Designing a nanobody against a DUF465 protein

Our target is a small DUF465 domain-containing protein from the Roseobacteraceae.

Target sequence: MSHVPHELAEDFPAQSDLIGRLSAEDPDFASLAEEYSTLNVRVYQADTYERPMEDLAEHELKKRRAFLKDEIYRRLVEA

The site spans helical surfaces and a connecting loop, mixing leucines and a phenylalanine with charged side chains. The binder is a 124-residue nanobody, numbered sequentially rather than by an antibody scheme.

Starting sequence: QVQLVESGGGLVQTGDSLRLSCAASGRTSYINLMGWFRQAPGKERELVAAIFTFSGSTYYADFAKGRFTISRDNAKNMLYLRMSSLKPEDTAVYYCAAARLFWRISDPSEYDYWGQGTQVTVSS

Modelled complex:
């Protein structure tokens, strides 16, 4: 199975322990992280042509992914 | 889960306007796309309009462009379809639908949640 890029621990290596703790302790953070992960896999599948995706659909999902990543980063910094 | 409930359908005359409403409840924060579909007897369900919940960008079927407007009230979790210049061929059951993730916007199989439908009948 090919590696899916941009996993949270990969993009935030200094905070990987914090990501784990917040995911276990904070339901809102866990939901953000789960939504990011699911969306990231879907965008990767579209980028690698595993399944065809409409350009508008991919563009909108990429915007959502960027938003979620920024929100996750904000929470990591404020923790 | 997400529950969707449509309202606002009815019998109108050619040229009239009508606004459909869809109340969304439950775990709506995961919904990235909402849309209106319609189905006339003997025909397949077809997209009327869709809106991306994050950006507010909209998409319309060709037959809806210039006549129908999709909109969303985020605070109330409401989706609307304003239909104007109605024609007899607009007669159908109209469905509210929502999706977490999708590959295509117009494919009904991409939508995870559906309302019960509301009948719109346009007489000549």
């Amino acid at each position: 199975m090919s590696h899916v890029p941009h996993e949270l621990a990969e993009d935030f290596p200094a905070q990987s322990d914090l990501i784990g703790r917040l995911s276990a302790e904070d339901p809102d953070f866990a939901s953000l992280a789960e939504e990011y992960s699911t969306l990231n896999v879907r965008v990767y599948q579209a980028d690698t042509y595993e399944r065809p995706m409409e350009d508008l659909a991919e563009h909108e999902l990429k915007k959502r992914r960027a938003f979620l990543k920024d929100e996750i980063y904000r929470r990591l910094v404020e923790a | 889960q997400v529950q969707l409930v449509e309202s606002g359908g009815g019998l109108v005359q050619t040229g009239d306007s009508l606004r459909l409403s869809c109340a969304a409840s439950g775990r709506t924060s995961y919904i990235n796309l909402m849309g209106w579909f319609r189905q006339a007897p003997g025909k397949e369900r077809e997209l009327v309009a869709a809106i991306f919940t994050f950006s507010g960008s909209t998409y319309y079927a060709d037959f809806a462009k210039g006549r129908f407007t999709i909109s969303r009230d985020n605070a109330k979790n409401m989706l609307y379809l304003r239909m104007s210049s109605l024609k007899p061929e607009d007669t159908a059951v109209y469905y509210c639908a929502a999706a977490r993730l999708f590959w295509r916007i117009s494919d009904p199989s991409e939508y995870d949640y559906w309302g019960q439908g509301t009948q719109v009948t346009v007489s000549s």

At the outset, the binder's CDR1 reaches target S31. CDR2 lies along the target helix from L56 to F67, hydrogen bonding to E60. CDR3 meets the target around L39, R42 and L61 and grips the loop at M53 and E54. Every structure and outcome here is computed, and nothing has been measured. All mutations are in the binder, and each candidate is compared with the current lead, initially the starting design.

1. We begin in CDR3 with W103A, and predicted binding is improved. The tryptophan spreads across target R42, Q45, A46, R51 and M53. Alanine keeps only M53, along with the backbone hydrogen bond to target E54, and binder S57 loses its bond to target E60. Lost contacts do not explain a gain, but the large ring may be awkward to accommodate. We carry W103A forward.

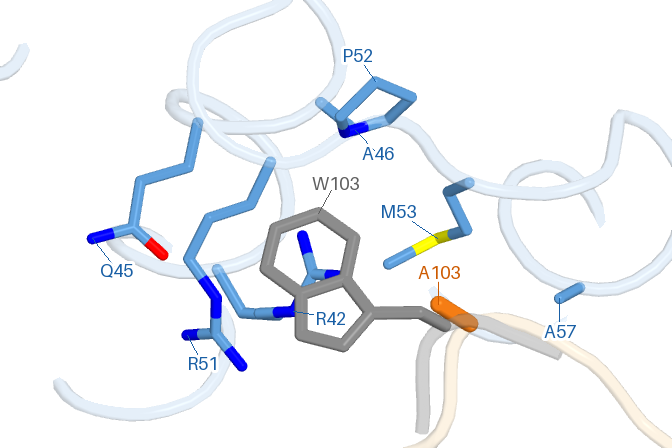
W103A beside target R42, Q45, R51 and M53, with the old side chain gray, the new one orange and target residues blue. These views use one predicted model apiece and draw its polar contacts as dashes; the discussion ignores those that don't recur across predictions.

2. Next door, F102R is predicted to be strongly deleterious. The phenylalanine rests against target A57 and L61, whereas with arginine the nanobody cannot be placed reliably. A long, charged side chain probably suits this nonpolar patch poorly. The current lead stands.

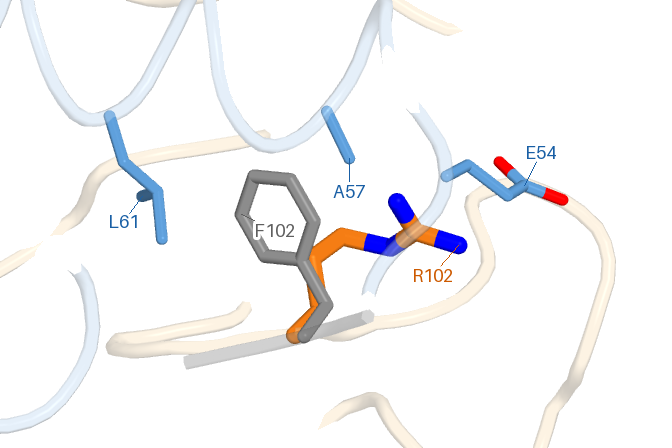
F102R with target E54, A57 and L61.

3. At the same position, F102A is predicted to be beneficial. Alanine gives up target L61 and only grazes M53 and A57. Meanwhile, in CDR2, binder F52 reaches target A57 and binder S57 regains its hydrogen bond to E60. Trimming CDR3 may let the neighboring loop settle closer. This candidate becomes the current lead.

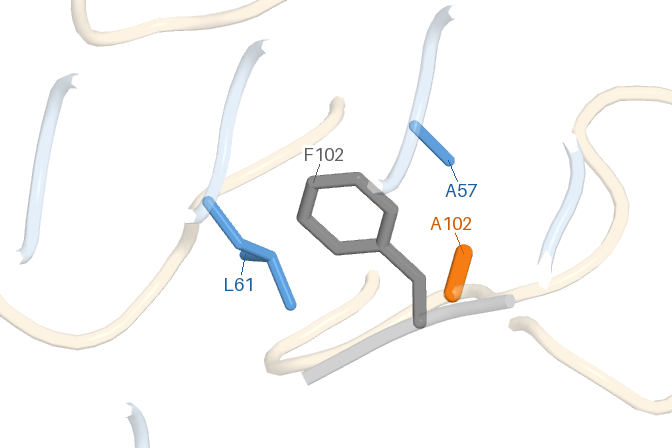
F102A with target A57 and L61.

4. In CDR1, Y30Q leaves predicted binding essentially unchanged. By now the tyrosine only brushes target S31, and glutamine finds no lasting partner. There seems to be little to lose at this edge of the interface, and we keep the tyrosine.

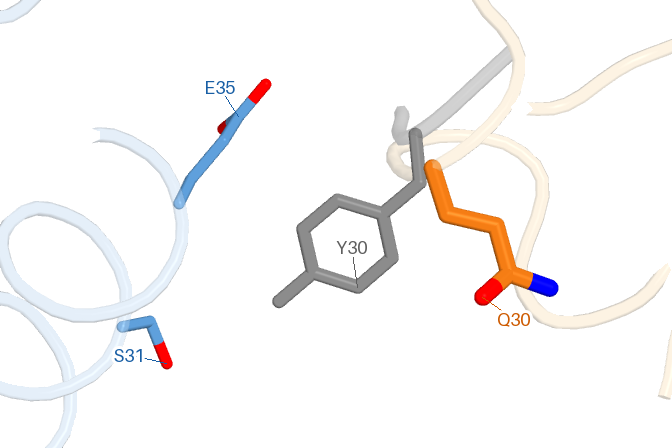
Y30Q with target S31 and E35.

5. With N32D/S55D/L101W, one mutation in each CDR, predicted binding is sharply reduced. Binder N32 sits at the fringe of target L39, L61 and R64, and its replacement forms a salt bridge with R64. Binder D55 pairs with target K63, but trades a hydrogen bond to E60 for a like charge beside it. Binder W101 adds target T38 and L39 to the existing L61 contact, and the nanobody shifts position. Repulsion or bulk could be responsible, though we cannot separate the mutations. None is kept.

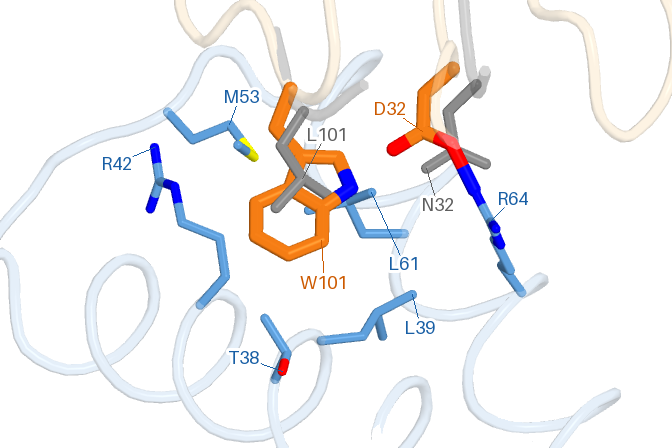
L101W and N32D, from N32D/S55D/L101W, with target T38, L39, R42, L61 and R64.

6. Back in CDR3, I105L is predicted to be deleterious. The backbone hydrogen bond to target E54 survives, but the side chain moves from L56 to A57, while binder L101 picks up target R42. These isomers differ only in branching, so isoleucine's shape may fit better against L56. Isoleucine stays.

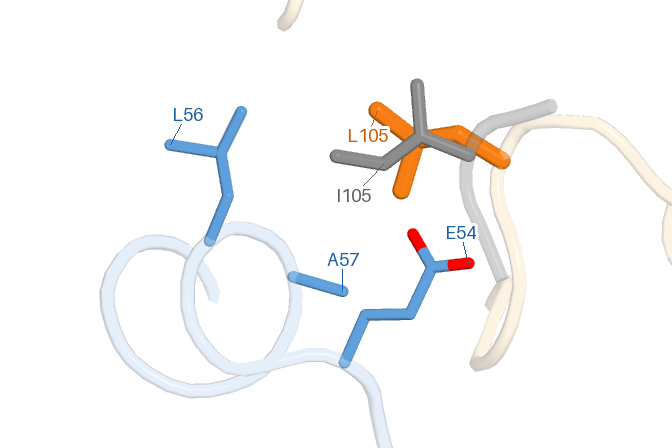
I105L with target E54, L56 and A57.

7. A103W restores the original tryptophan, now next to binder A102, and predicted binding is greatly reduced. Alanine holds target M53 and the E54 backbone, while tryptophan yields no dependable binding arrangement. Even with a smaller neighbor, the ring appears unwelcome, so we retain alanine.

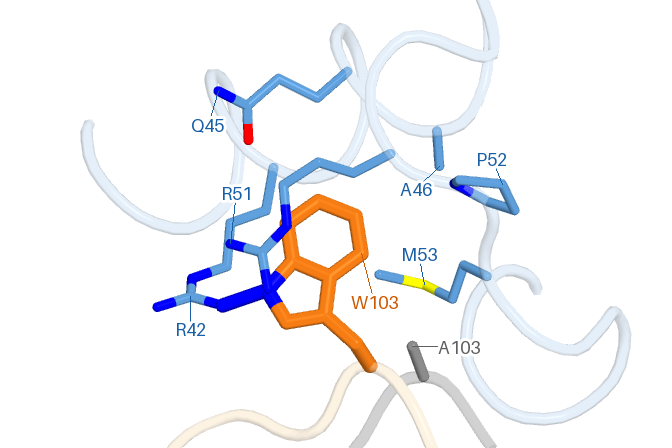
A103W with target R42, Q45, A46, R51, P52 and M53.

8. The CDR1 mutation Y30N is predicted to be neutral. Like glutamine, asparagine drops the faint contact with target S31 and makes no steady replacement. Binder L101 gains target R42, to no evident benefit. The current lead is unchanged.

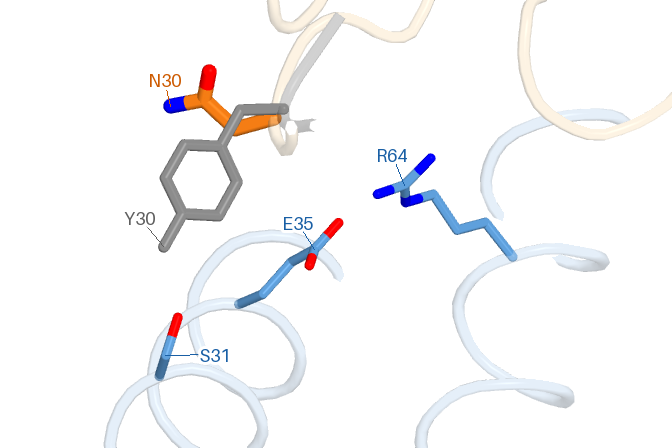
Y30N with target S31, E35 and R64.

9. Moving to CDR2, we make F52W, and predicted binding is improved. Phenylalanine lies against target L56, A57 and E60, and tryptophan keeps the latter two in this model. Elsewhere, binder N32 closes in on target L61 and binder L101 on R42. The broader ring may seat the nanobody better on the helix, although its own contacts do not show why. We adopt F52W.

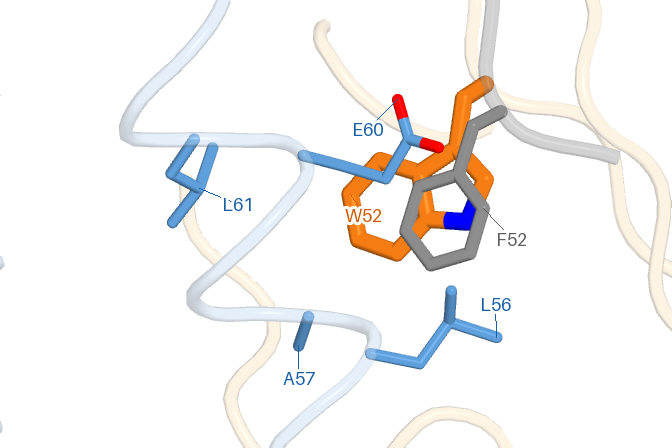
F52W with target L56, A57, E60 and L61.

10. The combination N32Y/F54L/L101V is predicted to be beneficial. Where asparagine meets only target L61, tyrosine lies against L39, L61 and R64 and hydrogen bonds to E35. Its ring suits the nonpolar surface, and its hydroxyl suits the carboxylate. Binder L54 keeps target R64 and F67 but releases K63, and binder V101 keeps L61 but releases R42. In CDR2, T53 gains a hydrogen bond to target R64, and Y59 contacts target L56. No single mutation can take the credit, and all three enter the current lead.

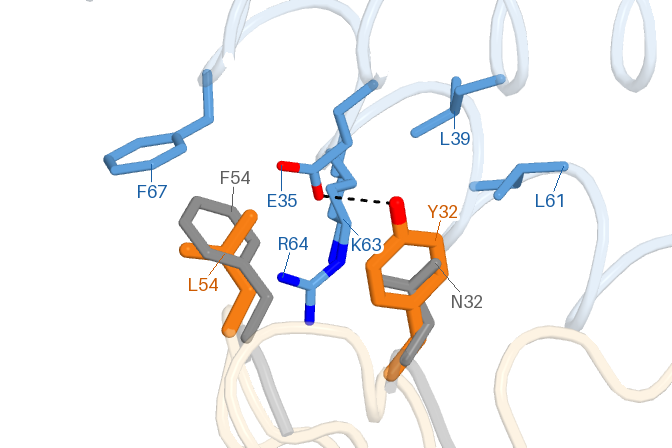
N32Y and F54L, from N32Y/F54L/L101V, with target E35, L39, L61, K63, R64 and F67.

11. With I105P in CDR3, predicted binding is severely reduced. Isoleucine makes a backbone hydrogen bond to target E54 and covers L56 and A57, but proline merely skims E54. Binder Y59 also loses target L56, although binder W52 gains A57. Proline has no backbone NH to donate and restricts the loop's shape, either of which could break this grip. We discard it.

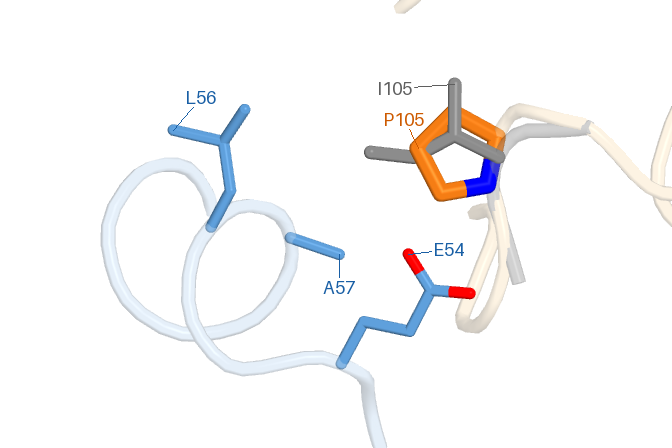
I105P with target E54, L56 and A57.

12. Y30W/Y32W/I105V is predicted to be strongly deleterious. Binder W30 touches target E35, as the tyrosine now does. Binder W32 keeps target L61 and R64 and adds E60, but loses L39 and the hydrogen bond to E35. Binder V105 retains the backbone bond to target E54 without reaching L56 or A57. The binder's T53 and Y59 also lose their contacts, and a new salt bridge from binder R100 to target E35 does not make up the difference. The blame cannot be divided from this candidate alone, and the current lead stands.

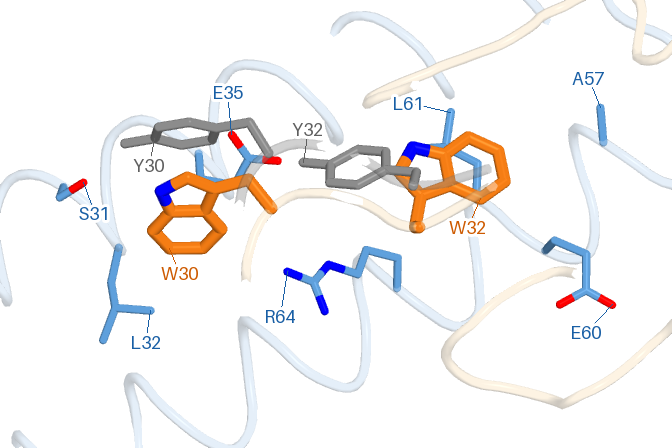
Y32W and Y30W, from Y30W/Y32W/I105V, with target S31, E35, E60, L61 and R64.

13. For Y32W alone, predicted binding is reduced. The ring again leaves target E35 and L39, lying instead against A57, E60, L61 and R64, and binder T53 loses its bond to R64. Tryptophan apparently cannot reproduce tyrosine's reach to E35. The drop is milder than with the triple mutation, suggesting that Y30W, I105V or both add a cost there. We keep Y32.

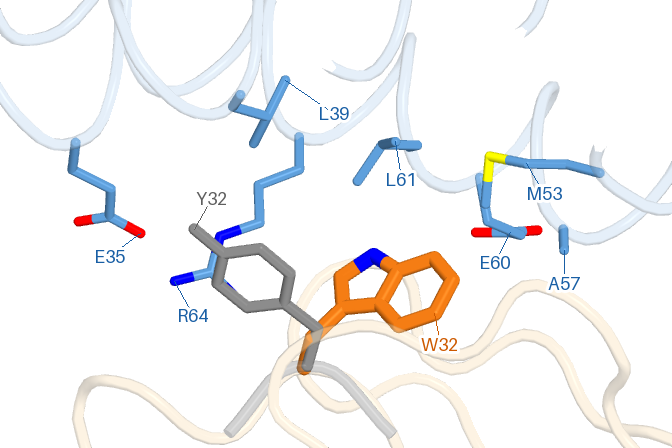
Y32W with target E35, L39, A57, E60, L61 and R64.

14. We revisit A103W on the current lead, where it is predicted to be highly deleterious. Alanine's contacts with target M53 and E54 again give way to an unresolved placement. The intervening mutations do not seem to make room for the ring, and alanine remains.

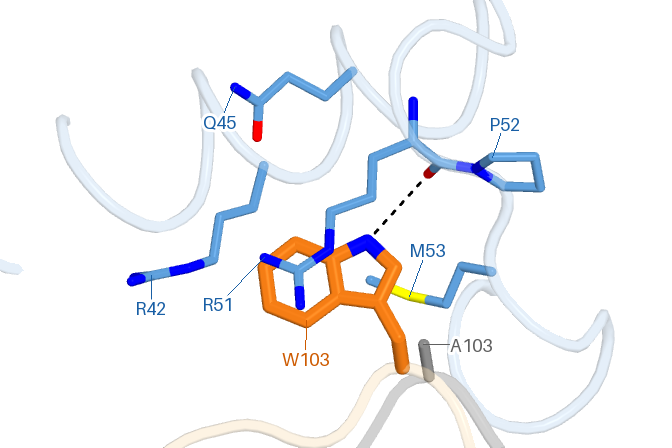
A103W with target R42, Q45, R51, P52 and M53.

15. Y32F removes just a hydroxyl from CDR1, and predicted binding is reduced. Phenylalanine meets target E60, L61 and R64, but loses L39 and cannot hydrogen bond to E35. Binder T53 again lets go of target R64. Together with Y32W, this suggests that the hydroxyl anchors the ring in a useful position. Tyrosine is retained.

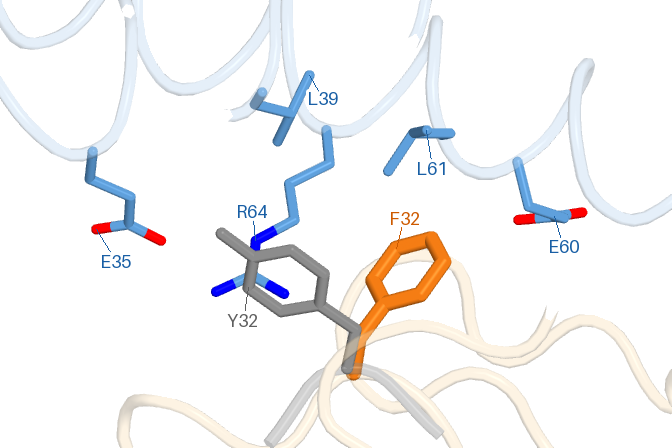
Y32F with target E35, L39, E60, L61 and R64.

16. In CDR2, L54D is predicted to be strongly deleterious. Leucine lies against target R64 and F67. Aspartate forms a salt bridge with R64 but abandons F67. Binder S57 gains a hydrogen bond to target K63, while binder Y32 loses L61 and binder T53 loses R64. The charge pair apparently cannot replace the nonpolar cover that leucine or phenylalanine provides. Leucine stays.

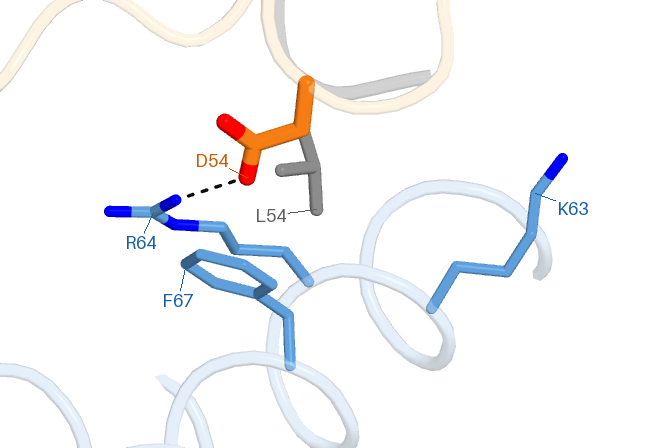
L54D with target K63, R64 and F67.

The best design is therefore candidate 10, carrying N32Y/F52W/F54L/L101V/F102A/W103A. Its predicted binding is greatly improved over the start, and its interface is modelled with confidence.

Final sequence: QVQLVESGGGLVQTGDSLRLSCAASGRTSYIYLMGWFRQAPGKERELVAAIWTLSGSTYYADFAKGRFTISRDNAKNMLYLRMSSLKPEDTAVYYCAAARVAARISDPSEYDYWGQGTQVTVSS

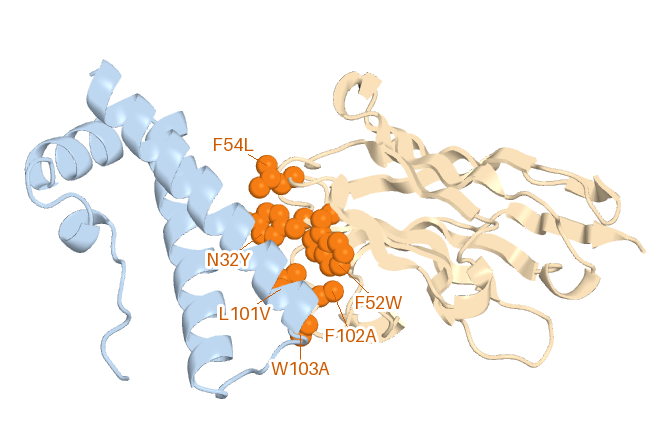
The final complex, with the target pale blue, the binder pale orange and side chains that differ from the start as orange spheres.

So what does this target want from a binder? In CDR1, the predictions favor tyrosine at 32, with its ring on target L39, L61 and R64 and its hydroxyl on E35. Position 30 looks tolerant in the early lead where it is tested alone. In CDR2, they favor tryptophan at 52 over target L56 and E60, and a nonpolar residue at 54 against R64 and F67. Small hydroxyl side chains support these, with binder T53 bonding to target R64, and binder S55 and S57 to E60. In CDR3, they favor alanines at 102 and 103 and isoleucine at 105, preserving the backbone bonds to target E54 and the contact with L56. Valine at 101 is accommodated against target L61.

The predictions argue against arginine at binder position 102, tryptophan at 103, leucine or proline at 105, aspartate at 54, and phenylalanine or tryptophan at 32. Salt bridges alone are a poor guide here, since every candidate that adds one is predicted to bind much more weakly.